# Side-chain replacements in a minibinder against the phage T4 late transcription coactivator

Target, the late transcription coactivator of Enterobacteria phage T4: MTQFSLNDIRPVDETGLSEKELSIKKEKDEIAKLLDRQENGFIIEKMVEEFGMSYLEATTAFLEENSIPETQFAKFIPSGIIEKIQSEAIDENLLRPSVVRCEKTNTLDFLL

Starting minibinder, 75 residues: SPVSKREREELIRRLEEVNRLVRRYFGKSELYRRTRRAILLIEALGGGISERAFREAQEFHRFLVEQVREKIRSQ

The two are predicted to dock like this:
């Protein structure tokens, strides 16, 4: 009958980390998030290449498949993909048949 | 003149509200996917959204409301 006290030492509180250890962990966590976003970007690029999707279409499909709300995209989608979506919005405006002498501006209608 | 942050956030909220009805009455349809794309595009453009793009998004919202109303009426 010598085993019950051992169960009381199970949790080492994460808050017991030193200030330096917390800083290192925080930095590692941020790097991991960055790498995850980069991997998501590669997946989206592959979708664009393989299926002929727009970046907007591919990114929307990615978010839906992973149950990520569109309003939370910045946590999961790298800025390079976002810049391509923005460029598509501008390029589609310039290519619209009804637009003559159009100023460079973004548009939504053709991408939907 | 640029579209304010308040205006963008309000339109996104309205699109999210109507998209819940789109999901309910049309399921995971092309209309549902179009609405999700619209929300993402407004978010991606952020403060750089043009007045034209914002107006198109408002027109899309009105279109969605009409589609939902027609769907409800036809049931």
């Amino acid at each position: 009958m010598t085993q019950f006290s051992l169960n009381d030492i199970r949790p080492v509180d994460e808050t017991g980390l030193s200030e330096k250890e917390l800083s290192i962990k925080k930095e590692k966590d941020e790097i991991a998030k960055l790498l995850d976003r980069q991997e998501n970007g590669f997946i989206i690029e592959k979708m664009v290449e393989e299926f002929g999707m727009s970046y907007l279409e591919a990114t929307t499909a990615f978010l839906e498949e992973n149950s990520i709300p569109e309003t939370q995209f910045a946590k999961f989608i790298p800025s390079g993909i976002i810049e391509k979506i923005q460029s598509e919005a501008i390029d589609e405006n310039l290519l619209r048949p009804s637009v003559v002498r159009c100023e460079k501006t973004n548009t939504l209608d053709f991408l939907l | 003149s640029p579209v304010s942050k308040r205006e963008r956030e309000e339109l996104i909220r309205r699109l999210e509200e109507v998209n819940r009805l789109v999901r309910r009455y049309f399921g995971k349809s092309e209309l549902y996917r179009r609405t999700r794309r619209a929300i993402l595009l407004i978010e991606a453009l952020g403060g750089g959204i043009s007045e034209r793009a914002f107006r198109e998004a408002q027109e899309f919202h009105r279109f969605l409301v009409e589609q939902v109303r027609e769907k409800i009426r036809s049931q």

The binder's second helix lay across a largely nonpolar target surface that included L56, L63 and F73, bordered by the acidic E57, E64 and E70. Its third helix met the target's C-terminal region. All structures and binding effects described here were computed, and none was measured at the bench.

Each mutant was made from the best design so far and compared with it. Replacements were carried forward only where stated.

## 1. E43F

Binder E43, in helix 2, rested against target T71 and F73. The predicted effect of E43F was negative. Phenylalanine kept both neighbours, while binder I39 lost target E70. An aromatic ring apparently suited this position less well than a polar side chain.

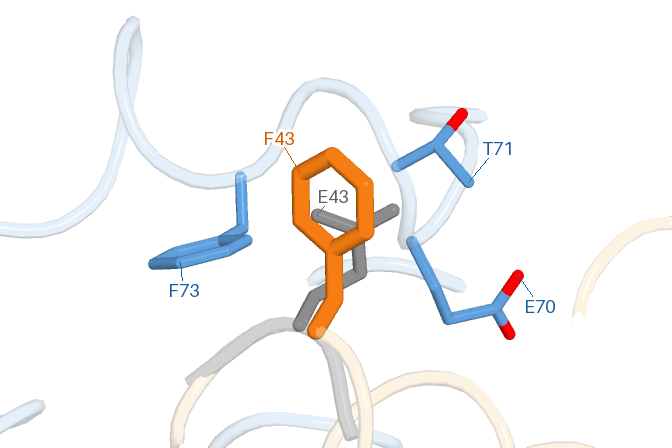
E43F beside target E70, T71 and F73, with the old side chain gray, the new one orange and target residues blue. The close-ups each come from a single predicted structure, whose polar contacts are dashed; a bond that most other predictions lack is treated as absent in the text.

## 2. R36H/R52L

Binder R36 formed a salt bridge with target E70 and a hydrogen bond to the I68 backbone, while binder R52 hydrogen-bonded to target N93. R36H/R52L left predicted binding essentially unchanged. Histidine hydrogen-bonded to target E70, leucine made little contact, and binder K28 paired with target E64, perhaps offsetting the losses.

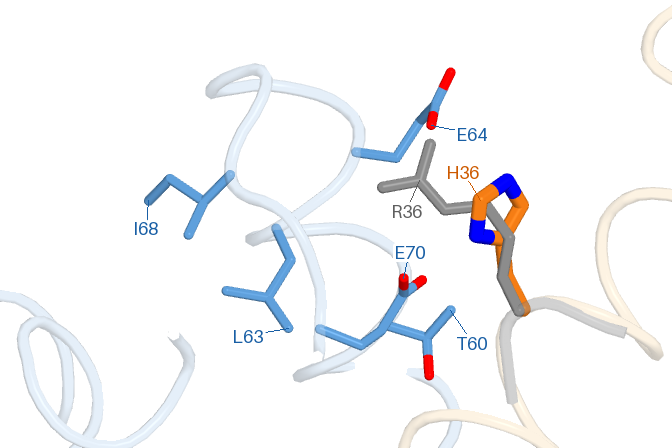
R36H with target E64, I68 and E70.

## 3. K28R/R36V/A57V

This mutant altered binder R36 again, along with K28 and A57, which only grazed target E64 and L108, respectively. By the model, it was far less likely to bind. No reliable placement of the binder emerged. Valine cannot make the side-chain hydrogen bonds of arginine or histidine, a plausible cause, although the other replacements may have contributed.

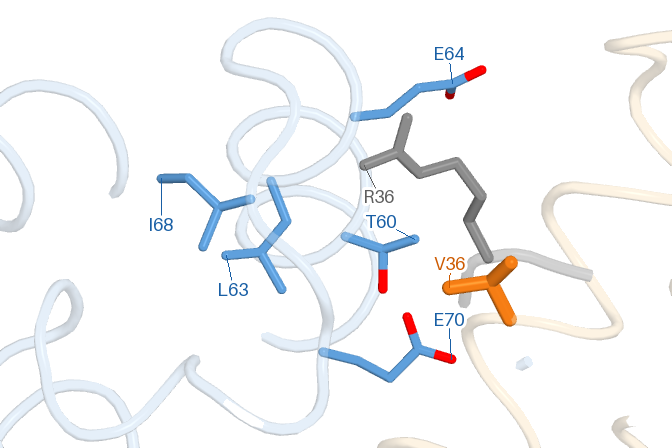
R36V with target E64, I68 and E70.

## 4. L41I/E56L

Binder L41 touched target L56, L108 and L111, and binder E56 made polar contacts with target R96, T107 and the L108 backbone. The pair of replacements had a negative predicted effect. The binder shifted, with I41 against target L56 and A89 and the new leucine against target F110. Isoleucine's branching may have fitted the leucine cluster poorly, but neither change was tested alone.

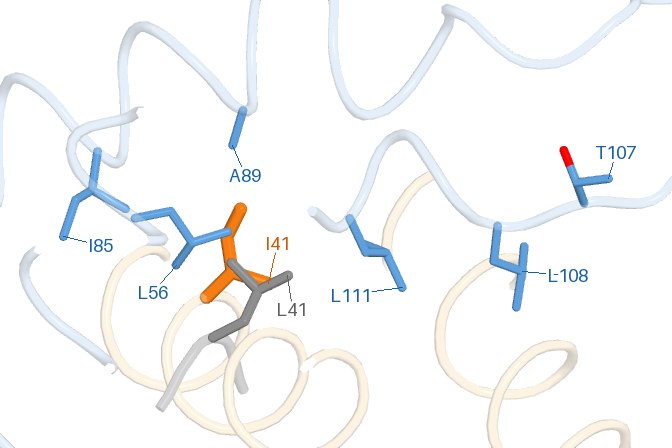
L41I among target L56, A89, L108 and L111.

## 5. S50N

Binder S50, in a loop, had no consistent partner on the target. With asparagine there, the design was about as likely to bind, by the model. N50 hydrogen-bonded to the backbone of target N93, L94 and L95, so additional contacts did not ensure a better prediction.

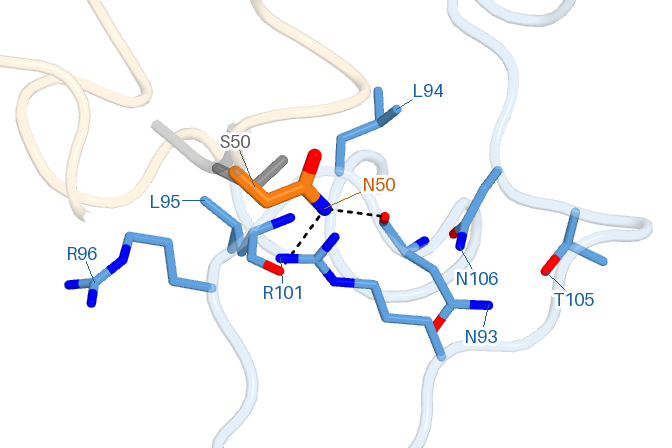
S50N near target N93, L94, L95 and R96.

## 6. L45G

Binder L45, late in helix 2, leaned on target Q86. Glycine made binding less likely in the model. It scarcely reached the target, and the binder moved, separating its L40 from target T60 and its F60 from target L112. Both the missing side chain and glycine's low helix propensity probably mattered.

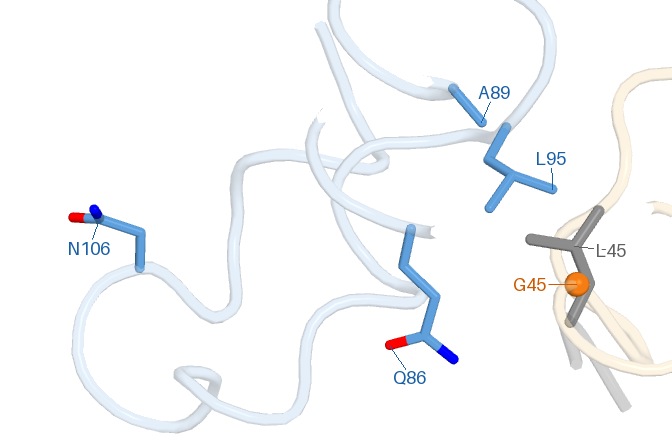
L45G with target Q86, A89 and L95.

## 7. R37E/A53F

Binder R37 lay against target L56, E57 and T60 and hydrogen-bonded to the L112 backbone; binder A53 touched target T107. The predicted effect was roughly neutral. E37 kept the packing but placed its charge near target E57, while F53 reached target A89. The shifted binder's new contacts with target E64 may have compensated for the repulsion.

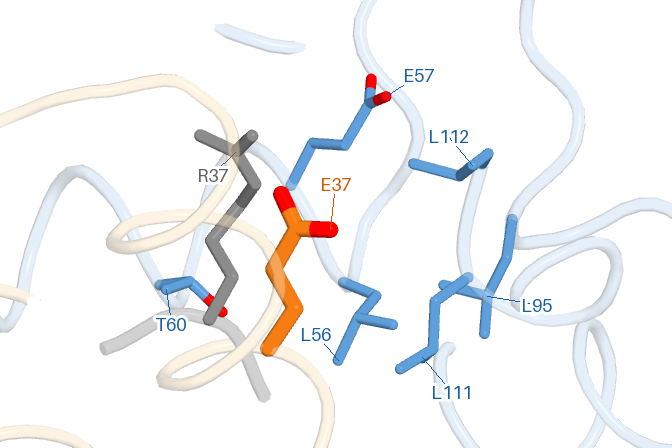
R37E with target L56, E57, T60 and L112.

## 8. A44V

Binder A44, in helix 2, made only a backbone hydrogen bond to target Q86. The predicted effect of valine was positive, and A44V was carried forward. V44 kept that bond and nestled among target F73, I82, I85 and Q86. It appeared to fill a hydrophobic pocket for which alanine was too small.

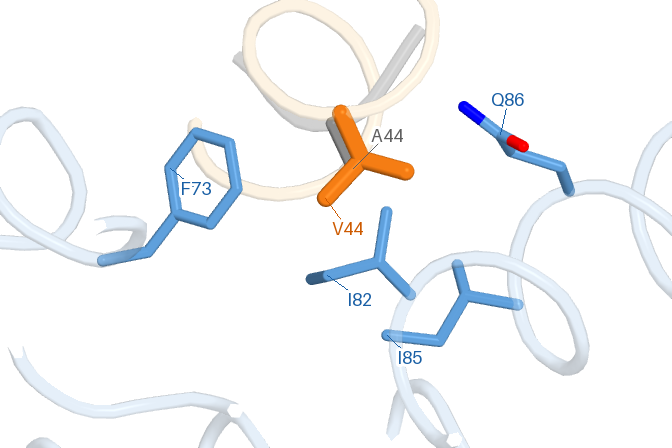
A44V among target F73, I82, I85 and Q86.

## 9. R36L/V44E/S50R

Binder R36 paired with target E70, binder V44 occupied the pocket, and binder S50 had no lasting contact. Replacing all three had a strongly negative predicted effect. The model could not settle on a bound arrangement. A charge in the nonpolar pocket and the lost salt bridge were both likely causes, though they could not be separated.

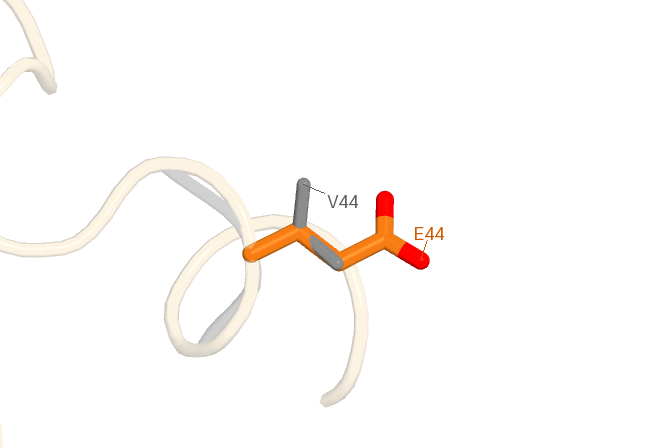
V44E, with the old binder laid onto the new pose and no target residue close enough to draw.

## 10. E43Q/E56R

Binder E43 touched target T71 and F73, while binder E56 now only brushed target N93, T107 and L108. The model rated this mutant far more likely to bind, and it became the best design so far. Q43 added a hydrogen bond to the target E70 backbone, R56 met target L108, and binder R36 regained its bond to target I68. Removing negative charges facing an acidic target may also have helped.

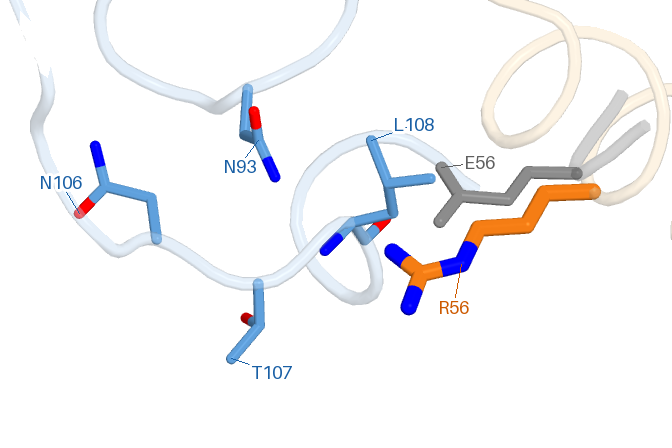
E56R near target N93, T107 and L108.

## 11. Q43E

This reversion changed only binder Q43, the partner of the target E70 backbone. Its predicted effect was large and negative. Glutamate still touched target T71 and F73 but lost the hydrogen bond. In this background, glutamine's neutral amide seemed important, since it can donate to a backbone carbonyl and a carboxylate cannot.

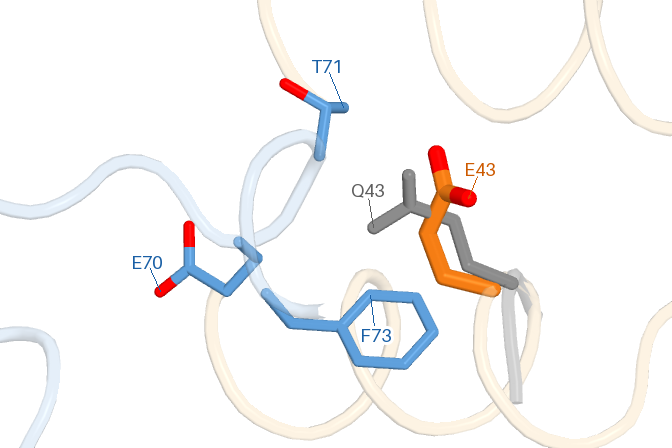
Q43E with target E70, T71 and F73.

## 12. A57F

Binder A57, in helix 3, made marginal contact with target L112. A57F was less likely to bind, according to the model. The ring reached target C102, but the binder shifted and its R36 lost the bond to target I68. The extra bulk probably disturbed the seating of helix 2.

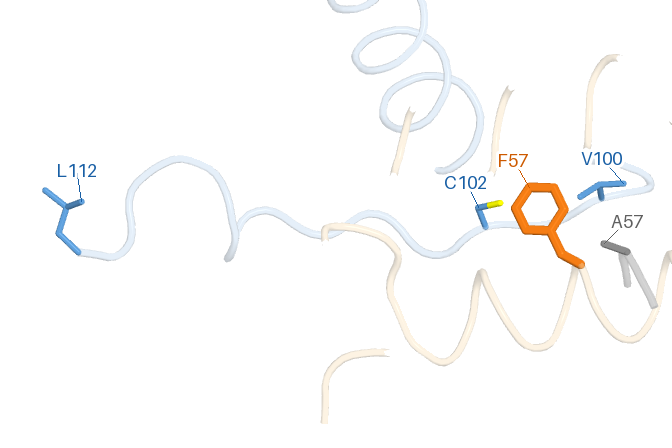
A57F with target V100, C102 and L112.

## 13. K28Y

Binder K28 sat in a loop, just within reach of target E64. Tyrosine made no appreciable difference to predicted binding. It also only skimmed E64, suggesting a peripheral position.

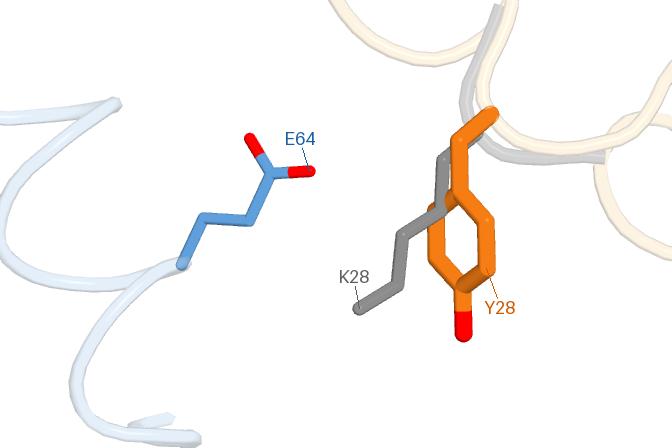
K28Y beside target E64.

## 14. Q43E/G48M/R56E

Binder Q43 bonded to the target E70 backbone, binder G48 shared a backbone hydrogen bond with target R96, and binder R56 touched target L108. Modelled binding became much less likely. E43 lost its bond, M48 added contact with target Q86, and E56 lay against target L108 and F110. Q43E alone had caused a large loss, so the roles of the others were unclear.

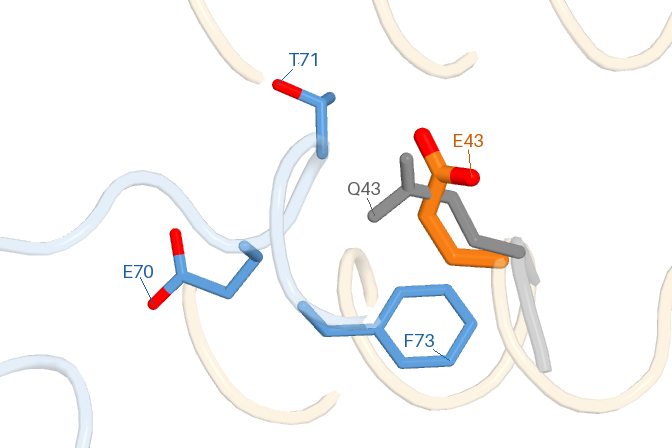
Q43E beside target E70, T71 and F73.

## 15. R56A

Binder R56 rested on target L108. Shortening it to alanine left the prediction about level. A56 still touched L108, implying that arginine's length and positive charge were dispensable. Any benefit of E56R may have come from removing glutamate.

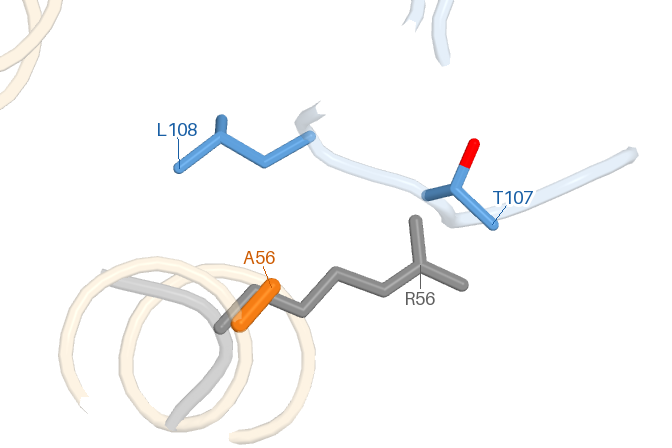
R56A with target T107 and L108.

## 16. S29N/Q43E/G48M

Binder S29, in a loop, had no regular target contact, while Q43 and G48 bonded to the backbones of target E70 and R96, respectively. The predicted effect was slightly positive, and all three replacements were kept. N29 remained without a partner, and both hydrogen bonds disappeared, but M48 met target Q86 and binder L40 regained target T60. Those gains also appeared in mutant 14, so the contacts did not explain why E43 was tolerated here.

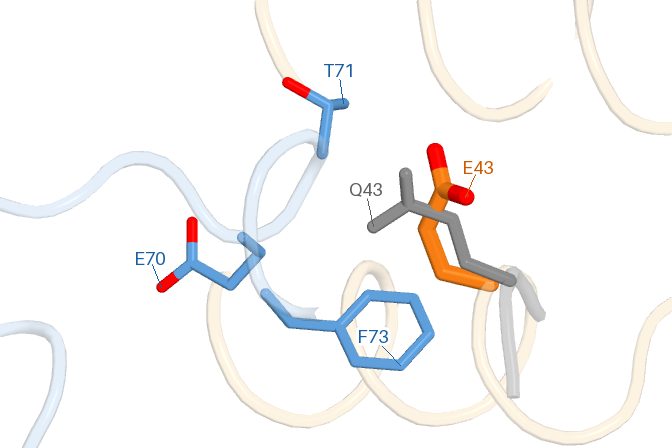
Q43E near target E70, T71 and F73.

## 17. E17R/R56E

Binder E17, in helix 1, had no stable target contact, and binder R56 now touched target L111. This mutant was less likely to bind, by the model. R17 found no partner, while E56 bonded to the backbone of target L95 and R96, and the shifted binder's M48 left target Q86. Glutamate at the interface was the likelier cause, though it was not isolated.

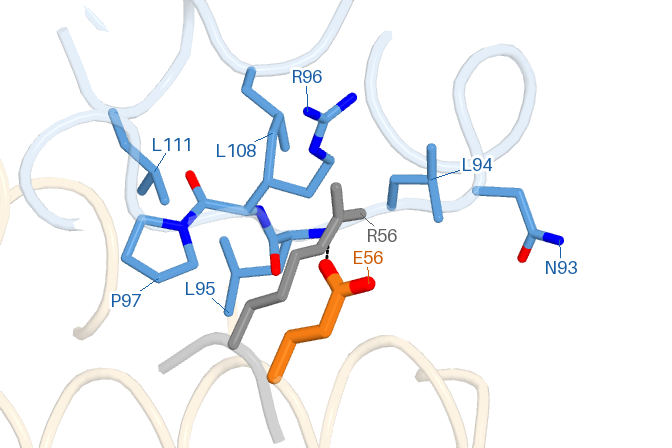
R56E with target L95, R96, L108 and L111.

## The resulting design and its interface

Mutant 16 was the best overall. It differed from the start by S29N/A44V/G48M/E56R and was far more likely to bind, by the model, with a confidently predicted interface.

Final sequence: SPVSKREREELIRRLEEVNRLVRRYFGKNELYRRTRRAILLIEVLGGMISERAFRRAQEFHRFLVEQVREKIRSQ

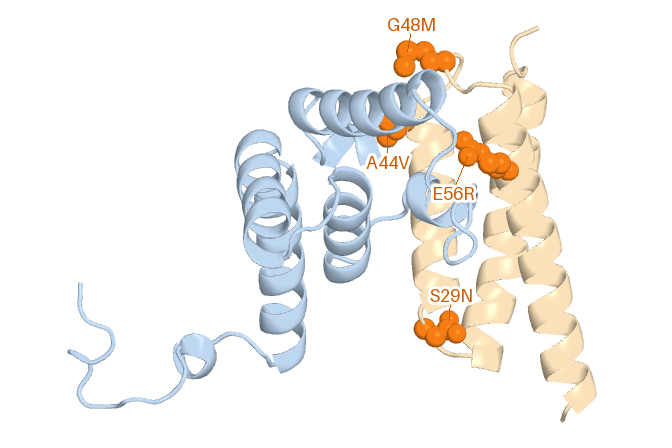
The final complex, with the target pale blue, the binder pale orange and side chains that differ from the start as orange spheres.

The predictions favor an interface carried by binder helix 2. Its nonpolar centre places L40 against target L56, L63 and F73, L41 against target L56 and L111, and L45 against target Q86 and A89. Valine at binder position 44, the only gain made by a single replacement, fits the pocket at target F73, I82 and I85.

At the edge, binder position 36 appears to need a hydrogen-bond donor for target E70, such as arginine or histidine. Glutamine is the better-supported choice at binder position 43, although the final combination tolerated glutamate. Binder R37 and F60 reach the target's C-terminal L112, and binder position 56 accepts arginine or alanine.

The predictions disfavor phenylalanine at binder positions 43 and 57 and glycine at 45. On the weaker evidence of combined replacements, they also disfavor aliphatic side chains at 36 and glutamate at 44 or 56.